Side-chain edits to a minibinder against an EthD domain-containing protein

A histidine stands out among the methionines and acidic residues on the helical side of this site, next to strands bearing nonpolar side chains. The target is an EthD domain-containing protein from Winogradskyella, possibly one domain of it, and the binder is a 70-residue minibinder that contacts it through two helices. All structures and effects reported here come from computer prediction, not from measurement.

Target sequence: MFKISVLYNNPENPSAFDAYYKEKHMPLVNQIEGLLNFELTRISSGPGGSPTDYYLLAELYFRDEEQMHESMGSPEGQATVDDLANFASAGVQIMVGKTVEW

Starting binder sequence: QSSKIRILIAIYAAKERIKQMKKEKKKLRRLLEQGGSEEVKEELEEVEQKLKIMMAILEFWIVFFSYESQ

Structure prediction before any mutation:
């Protein structure tokens, strides 16, 4: 499987970030065709309960590289990526990877 | 249309948005230097934050475009 990981920094206003994500961003994500799975993880701490710079991890799963390119290259995929500028102002990292089975 | 062409369009669209935001940033900096208000200062900070995200979006599409050639 192929995966896009989106790692968000702690926002200045967590309540506003969550509201926008739920009400505006999720509807865009839900329109992307070919998405096998979508996981959201709230990040609460680093090792041993230490502070972390990160707030949320979104993970988008695809069958293969071709499906990932078709899905994200679509108008719906592009709209989802473009929307990051509207709420992720504290910072975001976007990574592409392939799941491995060792 | 192939997914590669759509990704190239996304790259060009992101570059154009960055260009426009850099122009707005420059304009706001000049206004602030000329005795700008708190509103101008807040607008400049907002544009700077959005510019960082738009640059991350551009980097994503460039890497994404190159991934298939490996």
């Amino acid at each position: 499987m192929f995966k896009i990981s989106v790692l968000y920094n702690n926002p200045e206003n967590p309540s506003a970030f969550d509201a926008y994500y739920k009400e505006k961003h999720m509807p865009l994500v839900n329109q992307i065709e070919g998405l096998l799975n979508f996981e959201l993880t709230r990040i609460s701490s680093g090792p041993g309960g230490s502070p972390t710079d990160y707030y949320l991890l979104a993970e988008l799963y695809f069958r293969d590289e071709e499906q990932m390119h078709e899905s994200m290259g679509s108008p719906e995929g592009q709209a989802t990526v473009d929307d990051l500028a509207n709420f992720a102002s504290a910072g975001v990292q976007i990574m592409v990877g392939k799941t491995v089975e060792w | 249309q192939s997914s590669k062409i759509r990704i190239l369009i996304a790259i060009y669209a992101a570059k154009e948005r960055i260009k426009q935001m850099k122009k707005e940033k420059k304009k706001l900096r000049r206004l602030l230097e000329q005795g700008g208000s708190e509103e101008v200062k807040e607008e400049l900070e907002e544009v700077e934050q959005k510019l960082k995200i738009m640059m991350a979006i551009l980097e994503f599409w460039i890497v994404f475009f190159s991934y298939e050639s490996q």

Each mutant is built on and compared with the reference, the best design so far, which is initially the starting binder. Edits always refer to binder positions.

The predicted interface of R6->M/R17->Q, both in the first helix, is about equal to that of the reference. M6 keeps the arginine's contact with target G73 and its backbone hydrogen bond to Q78, and also reaches P75. Q17 gives up a salt bridge to target D82. The changes may offset each other, and neither is kept.

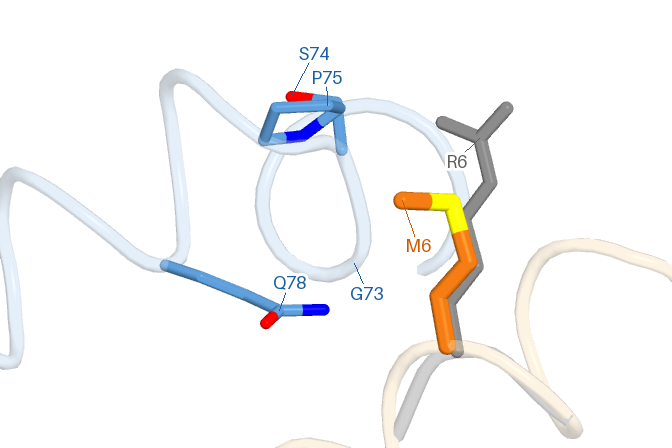
R6->M near target G73, P75 and Q78, with the old side chain gray, the new one orange and target residues blue. Throughout, dashed lines are the polar contacts of just the one model drawn; a bond that most other predictions lack is treated as absent in the text.

The model suggests that I57->H/F60->W/W61->N, in the second helix, leaves affinity lower than before. The original three residues surround target V81, with binder F60 also reaching I4 and I94, and binder W61 reaching M72 and Q78. The mutant cannot be placed reliably. Added polarity and bulk may disrupt this largely nonpolar cluster, but no single edit can be blamed.

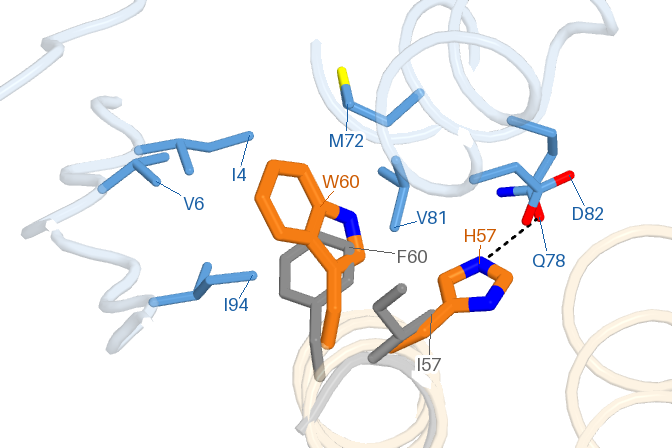
F60->W and I57->H near target I4, M72, V81, D82 and I94.

With I53->M, the predicted association seems to deteriorate. The isoleucine, in the second helix, rests against target L84, A85, A88, S89 and G91, whereas the methionine mutant has no dependable bound structure. A longer, more flexible chain probably suits this patch less well than a compact, branched one.

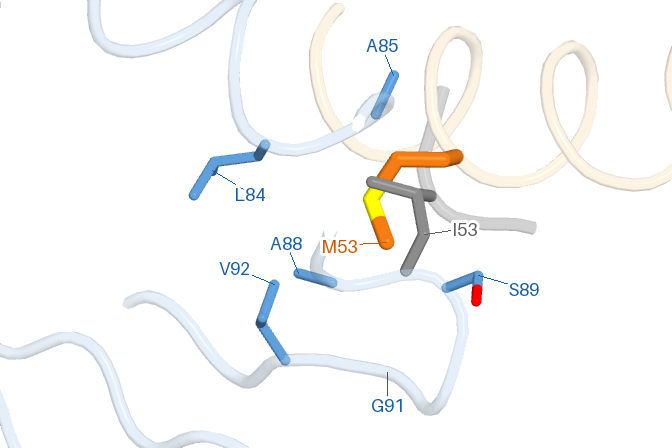
I53->M near target L84, A85, A88, S89, G91 and V92.

The modelled interface of F64->L is much better than that of the reference. Leucine, late in the second helix, retains contacts with target M68, H69 and M72 and adds a backbone hydrogen bond to H69. It releases target V96, which binder F60 and V63 now meet, while binder S69 hydrogen-bonds to target E65. The smaller side chain may let the helix settle more comfortably. This mutant becomes the reference.

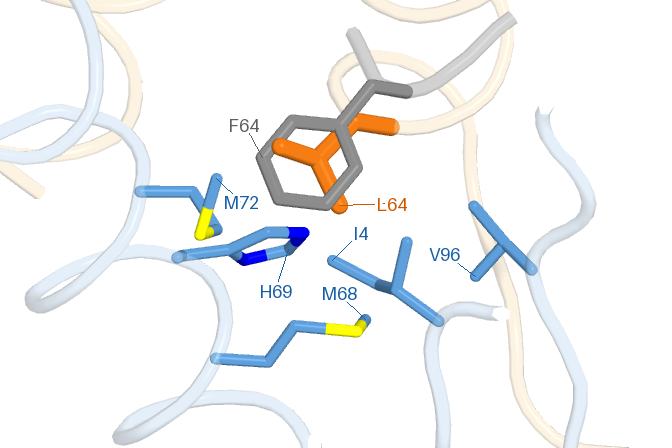
F64->L near target I4, M68, H69, M72 and V96.

S3->A/I7->V/F60->E leaves predicted affinity far lower than before, and the binder's position becomes uncertain. In the reference, S3 and I7 of the first helix touch target H69, and F60 lies among target I4, M72, V81, I94 and V96. Burying a carboxylate there is the likeliest cost, although the two smaller side chains may contribute.

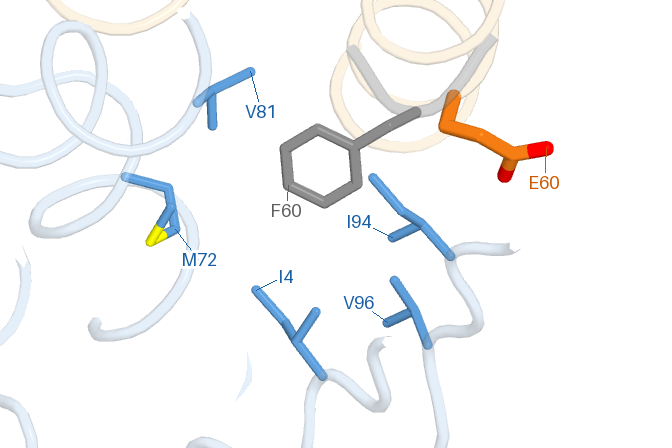
F60->E near target I4, M72, V81, I94 and V96.

With M54->Q, the computed association seems to hold. The methionine, in the second helix, only grazes target A85, and glutamine finds no lasting partner. Little appears to depend on this contact, and the reference stays.

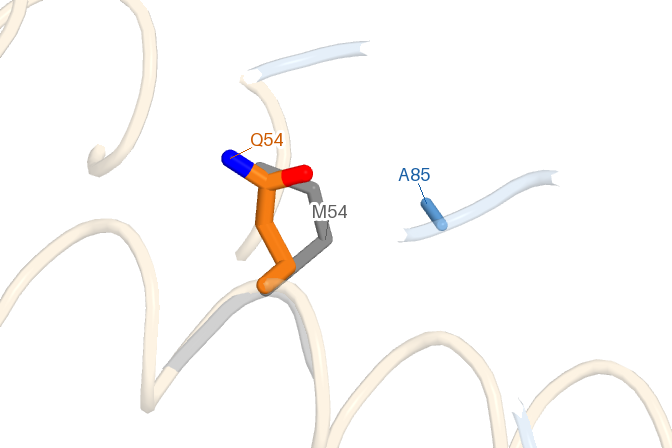
M54->Q near target A85.

For A13->R/I53->V, the predicted interface improves on the reference. Alanine in the first helix has no consistent contact, but arginine is long enough to hydrogen-bond to target Q78 and form a salt bridge with D82. V53 keeps target L84, A85 and S89 while losing A88, G91 and V92. Either the new polar links or the more compact side chain could explain the gain, and both edits are carried forward.

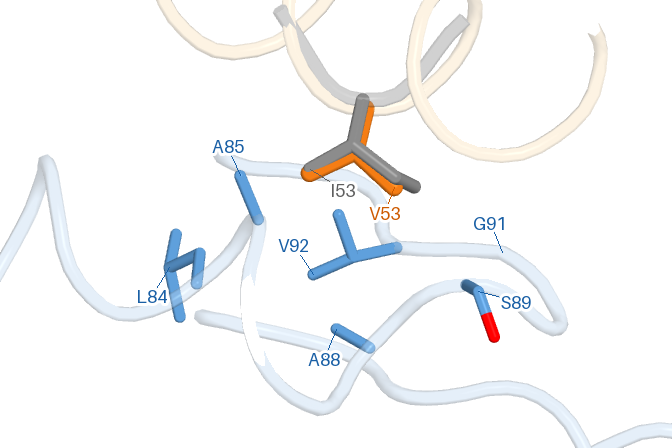
I53->V near target L84, A85, A88, S89, G91 and V92.

The model suggests that R6->K/F60->G lowers affinity sharply. K6 still touches target G73 but loses the backbone hydrogen bond to Q78. G60 retains only a faint contact with target I94 in place of the ring's broad coverage, although binder L64 picks up target I4 and V96. Glycine probably leaves a cavity, and it also tends to destabilize helices.

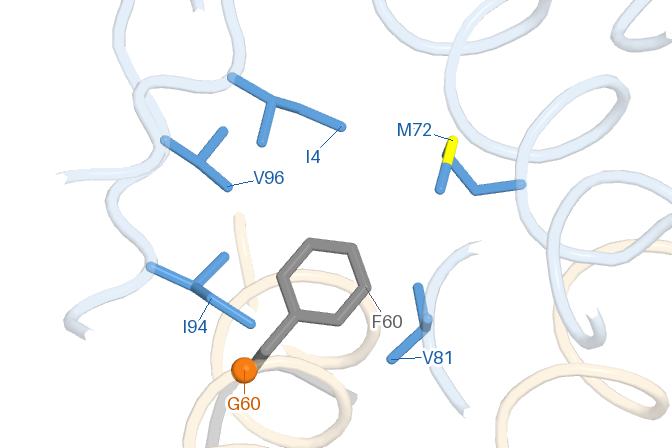
F60->G near target I4, M72, V81, I94 and V96.

With I7->Y/Q49->G/W61->Y, the modelled association seems to improve. Y7 adds a hydrogen bond to the existing contact with target H69 and reaches G73. Y61 loses target M72 but stays against Q78 and V81, hydrogen-bonding to D82 and the Q78 backbone. G49, in the second helix, keeps little of the glutamine's contact with target S89, which now hydrogen-bonds to binder E46. Tyrosine's ring and hydroxyl plausibly suit these partly polar surfaces, though individual contributions are unresolved. All three edits enter the reference.

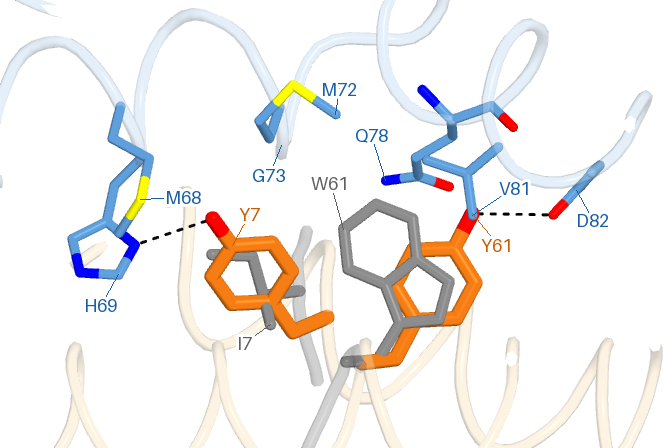
W61->Y and I7->Y near target H69, M72, G73, Q78, V81 and D82.

The predicted interface of A10->L/M54->L/I57->Y is much worse than that of the reference, with no reliable binding arrangement. Binder A10, in the first helix, originally brushes target Q78, while M54 meets target A85 and I57 meets target V81 and D82. The larger side chains at 10 and 57 may crowd the interface.

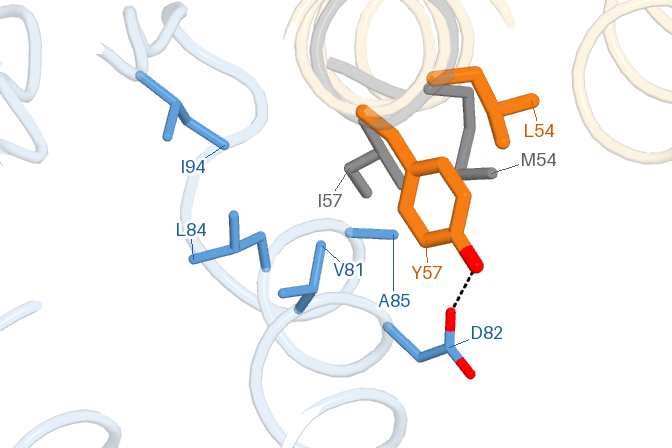
I57->Y and M54->L near target V81, D82, L84, A85 and I94.

R17->E leaves expected affinity lower than before. The arginine's hydrogen bond to the backbone of target D82 disappears, as does the bond from binder E46 to target S89. Since neutral glutamine is tolerated here in an earlier double mutant, placing a negative charge near target D82 may matter more than losing the arginine.

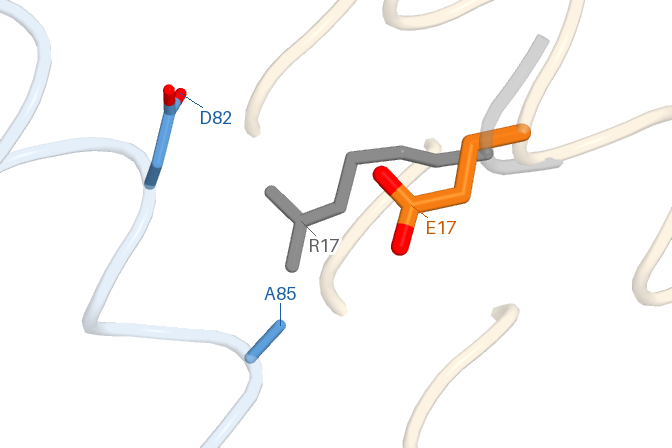
R17->E near target D82 and A85.

With A10->S/I57->L, the predicted association deteriorates markedly. S10 gains a hydrogen bond to target Q78, while binder R13 loses its own. L57 keeps target V81 but trades D82 for L84, and the hydrogen bonds from binder R17 and E46 also vanish. Even these conservative edits appear to unsettle the surrounding polar network.

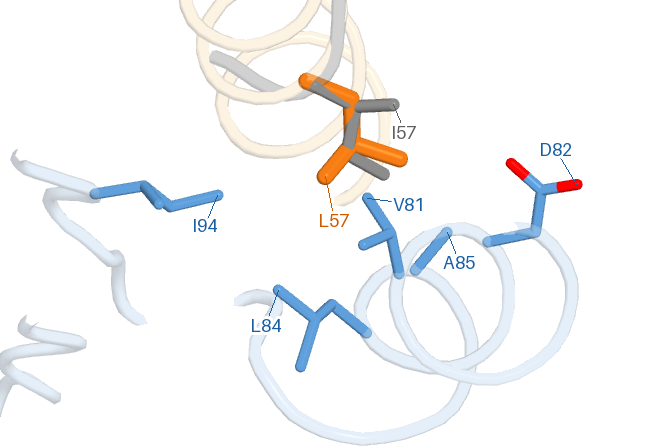
I57->L near target V81, D82, L84, A85 and I94.

For K50->E/I57->T/Y61->R, the computed interface falls far below the reference. Position 50, in the second helix, only skims target A85 and S89 with either charge. T57 exchanges target D82 for L84. R61 hydrogen-bonds to target Q78 and forms a salt bridge with D82, while binder Y7 loses its bond to target H69. The new charge pair apparently cannot make up for the other changes, which include less nonpolar surface around target V81.

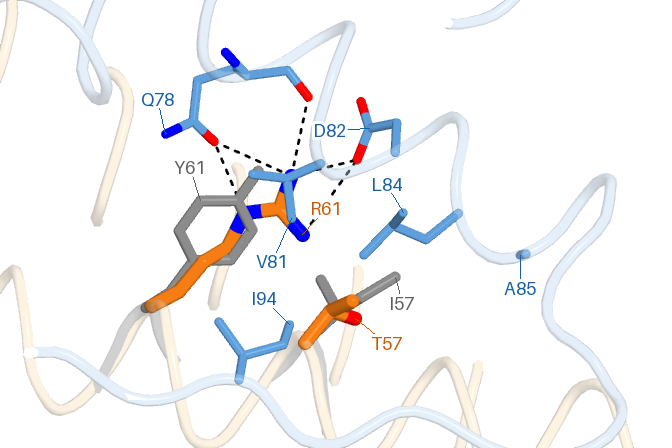
Y61->R and I57->T near target Q78, V81, D82, L84 and A85.

The model suggests that A10->S/E46->S/E68->A reduces affinity. S46 loses the hydrogen bond to target S89, and A68, near the binder's end, touches target H69 without the glutamate's hydrogen bond. S10 again bonds to target Q78 as binder R13 lets go, and binder R17 loses its bond to target D82. This repeated pattern hints that serine competes with R13.

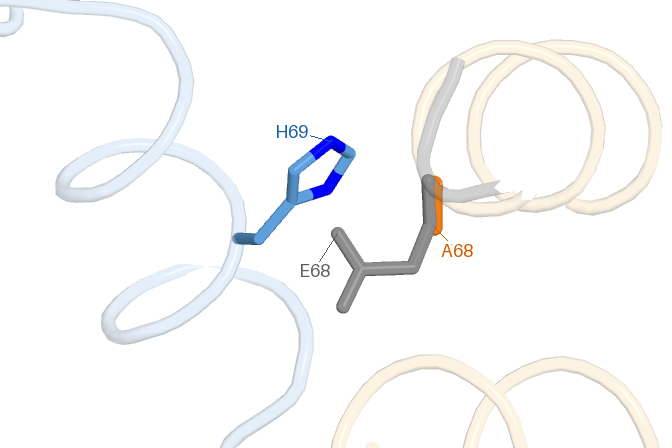
E68->A near target H69.

With V53->I/Y67->H, the modelled association seems to weaken. I53 keeps the valine's contacts and adds target G91. Late in the second helix, Y67 lies against target F2, E65 and V96, whereas H67 loses F2 and makes only glancing contacts. The shorter reach may be responsible, but the edits also reverse part of an earlier gain by restoring isoleucine.

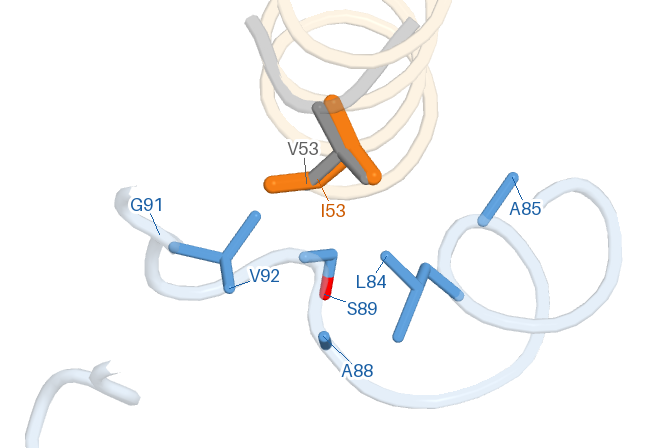
V53->I near target L84, A85, A88, S89, G91 and V92.

The predicted interface of A56->E/F60->Q/E68->Q is far poorer than that of the reference. Position 56, in the second helix, remains in marginal contact with target V92, and Q68 preserves the hydrogen bond to target H69. Q60 bonds to the backbone of target I94 but abandons I4, M72, V81 and V96. That lost nonpolar coverage is the most plausible cause.

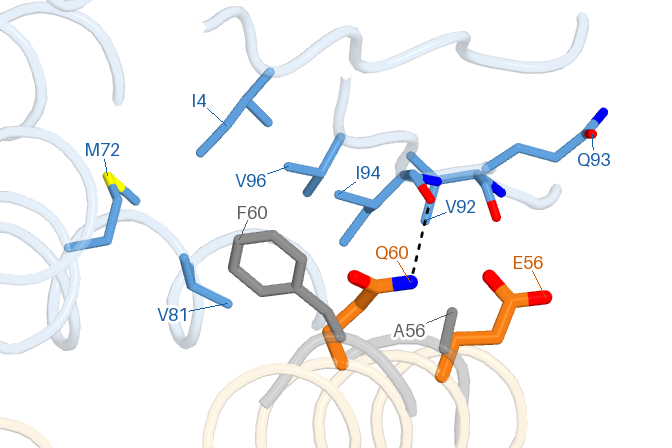
F60->Q and A56->E near target I4, M72, V81, V92, I94 and V96.

R17->E/F60->M leaves predicted affinity much lower than before. E17 again loses target D82, and M60 retains target V81 and I94 but not I4, M72 or V96. The drop is larger than with R17->E alone on the same reference, suggesting that even a nonpolar chain replaces the ring poorly.

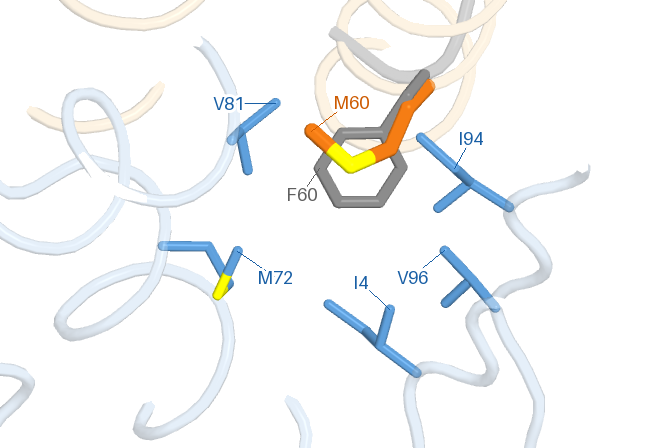
F60->M near target I4, M72, V81, I94 and V96.

With S3->I/E45->K/Y67->R, the computed association seems to improve. I3 gives up a hydrogen bond to the backbone of target H69 but lies against H69 and E70. In the second helix, K45 forms a salt bridge with target E12 where glutamate had no stable partner, although binder E42 now approaches the same negative charge. R67 loses target V96, keeps F2 and forms a salt bridge with E65. Complementary charge is a plausible source of the gain, and all three edits are retained.

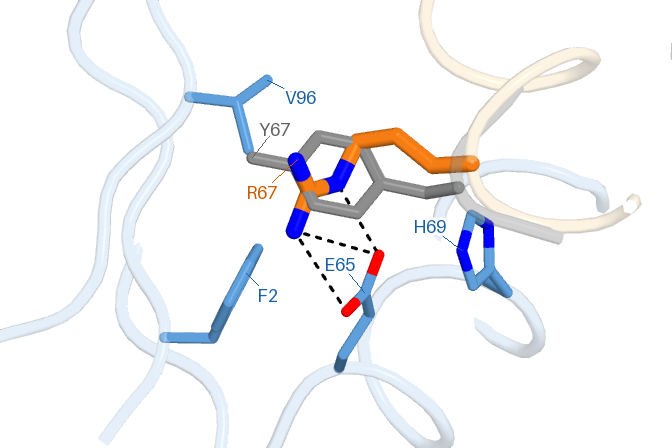
Y67->R near target F2, E65, H69 and V96.

For V53->L/A56->S/I57->T, the predicted interface is worse than that of the reference. L53 adds target A88 and G91, S56 loses a faint contact with target I94, and T57 keeps target V81 but loses D82. Binder R17 gains a salt bridge with target D82. The contacts give no clear explanation, though threonine offers less nonpolar surface than isoleucine.

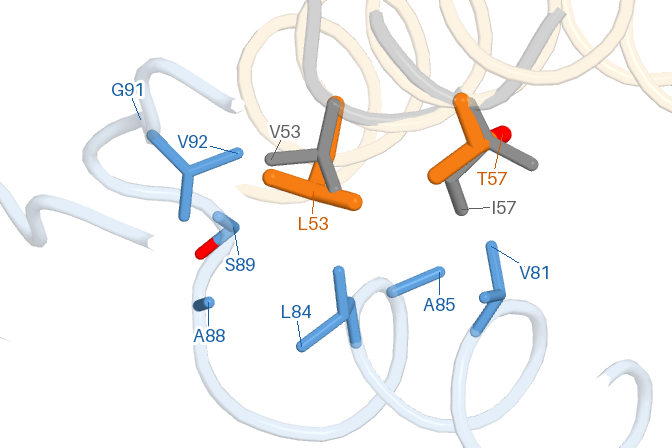
V53->L and I57->T near target V81, L84, A85, A88, S89 and G91.

The best design carries S3->I/I7->Y/A13->R/E45->K/Q49->G/I53->V/W61->Y/F64->L/Y67->R. Its interface is modelled with confidence and is predicted to be far better than that of the starting binder.

Final binder sequence: QSIKIRYLIAIYRAKERIKQMKKEKKKLRRLLEQGGSEEVKEELKEVEGKLKVMMAILEFYIVLFSRESQ

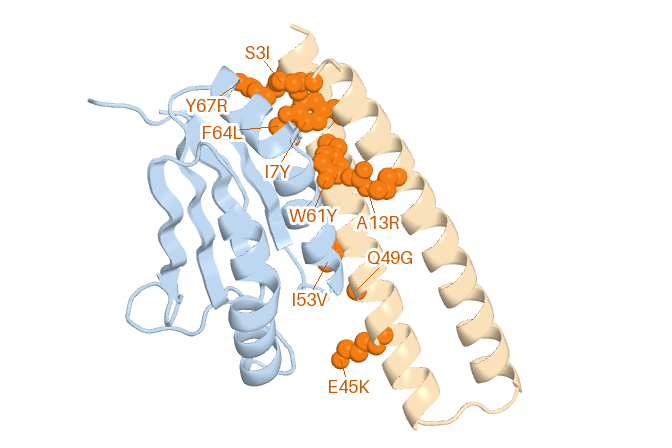
The whole final complex, with the target pale blue, the binder pale orange and side chains that differ from the start as orange spheres.

The predictions favor a closely fitted nonpolar center: binder F60 against target I4, V81, I94 and V96, binder I57 against target V81, and a compact, branched residue at binder position 53 against target L84 and A85. Leucine in place of phenylalanine at binder position 64, beside target M68, is the only gain traced to a single edit. Around this center, the favored combinations place tyrosines at binder positions 7 and 61, hydrogen-bonding to target H69 and to Q78 and D82, respectively. They also put positive side chains at binder positions 13, 45 and 67, opposite target D82, E12 and E65. The predictions disfavor methionine at binder position 53 and glutamate at 17, and every mutant that replaces binder A10, I57 or F60 fares worse, although always with other edits present.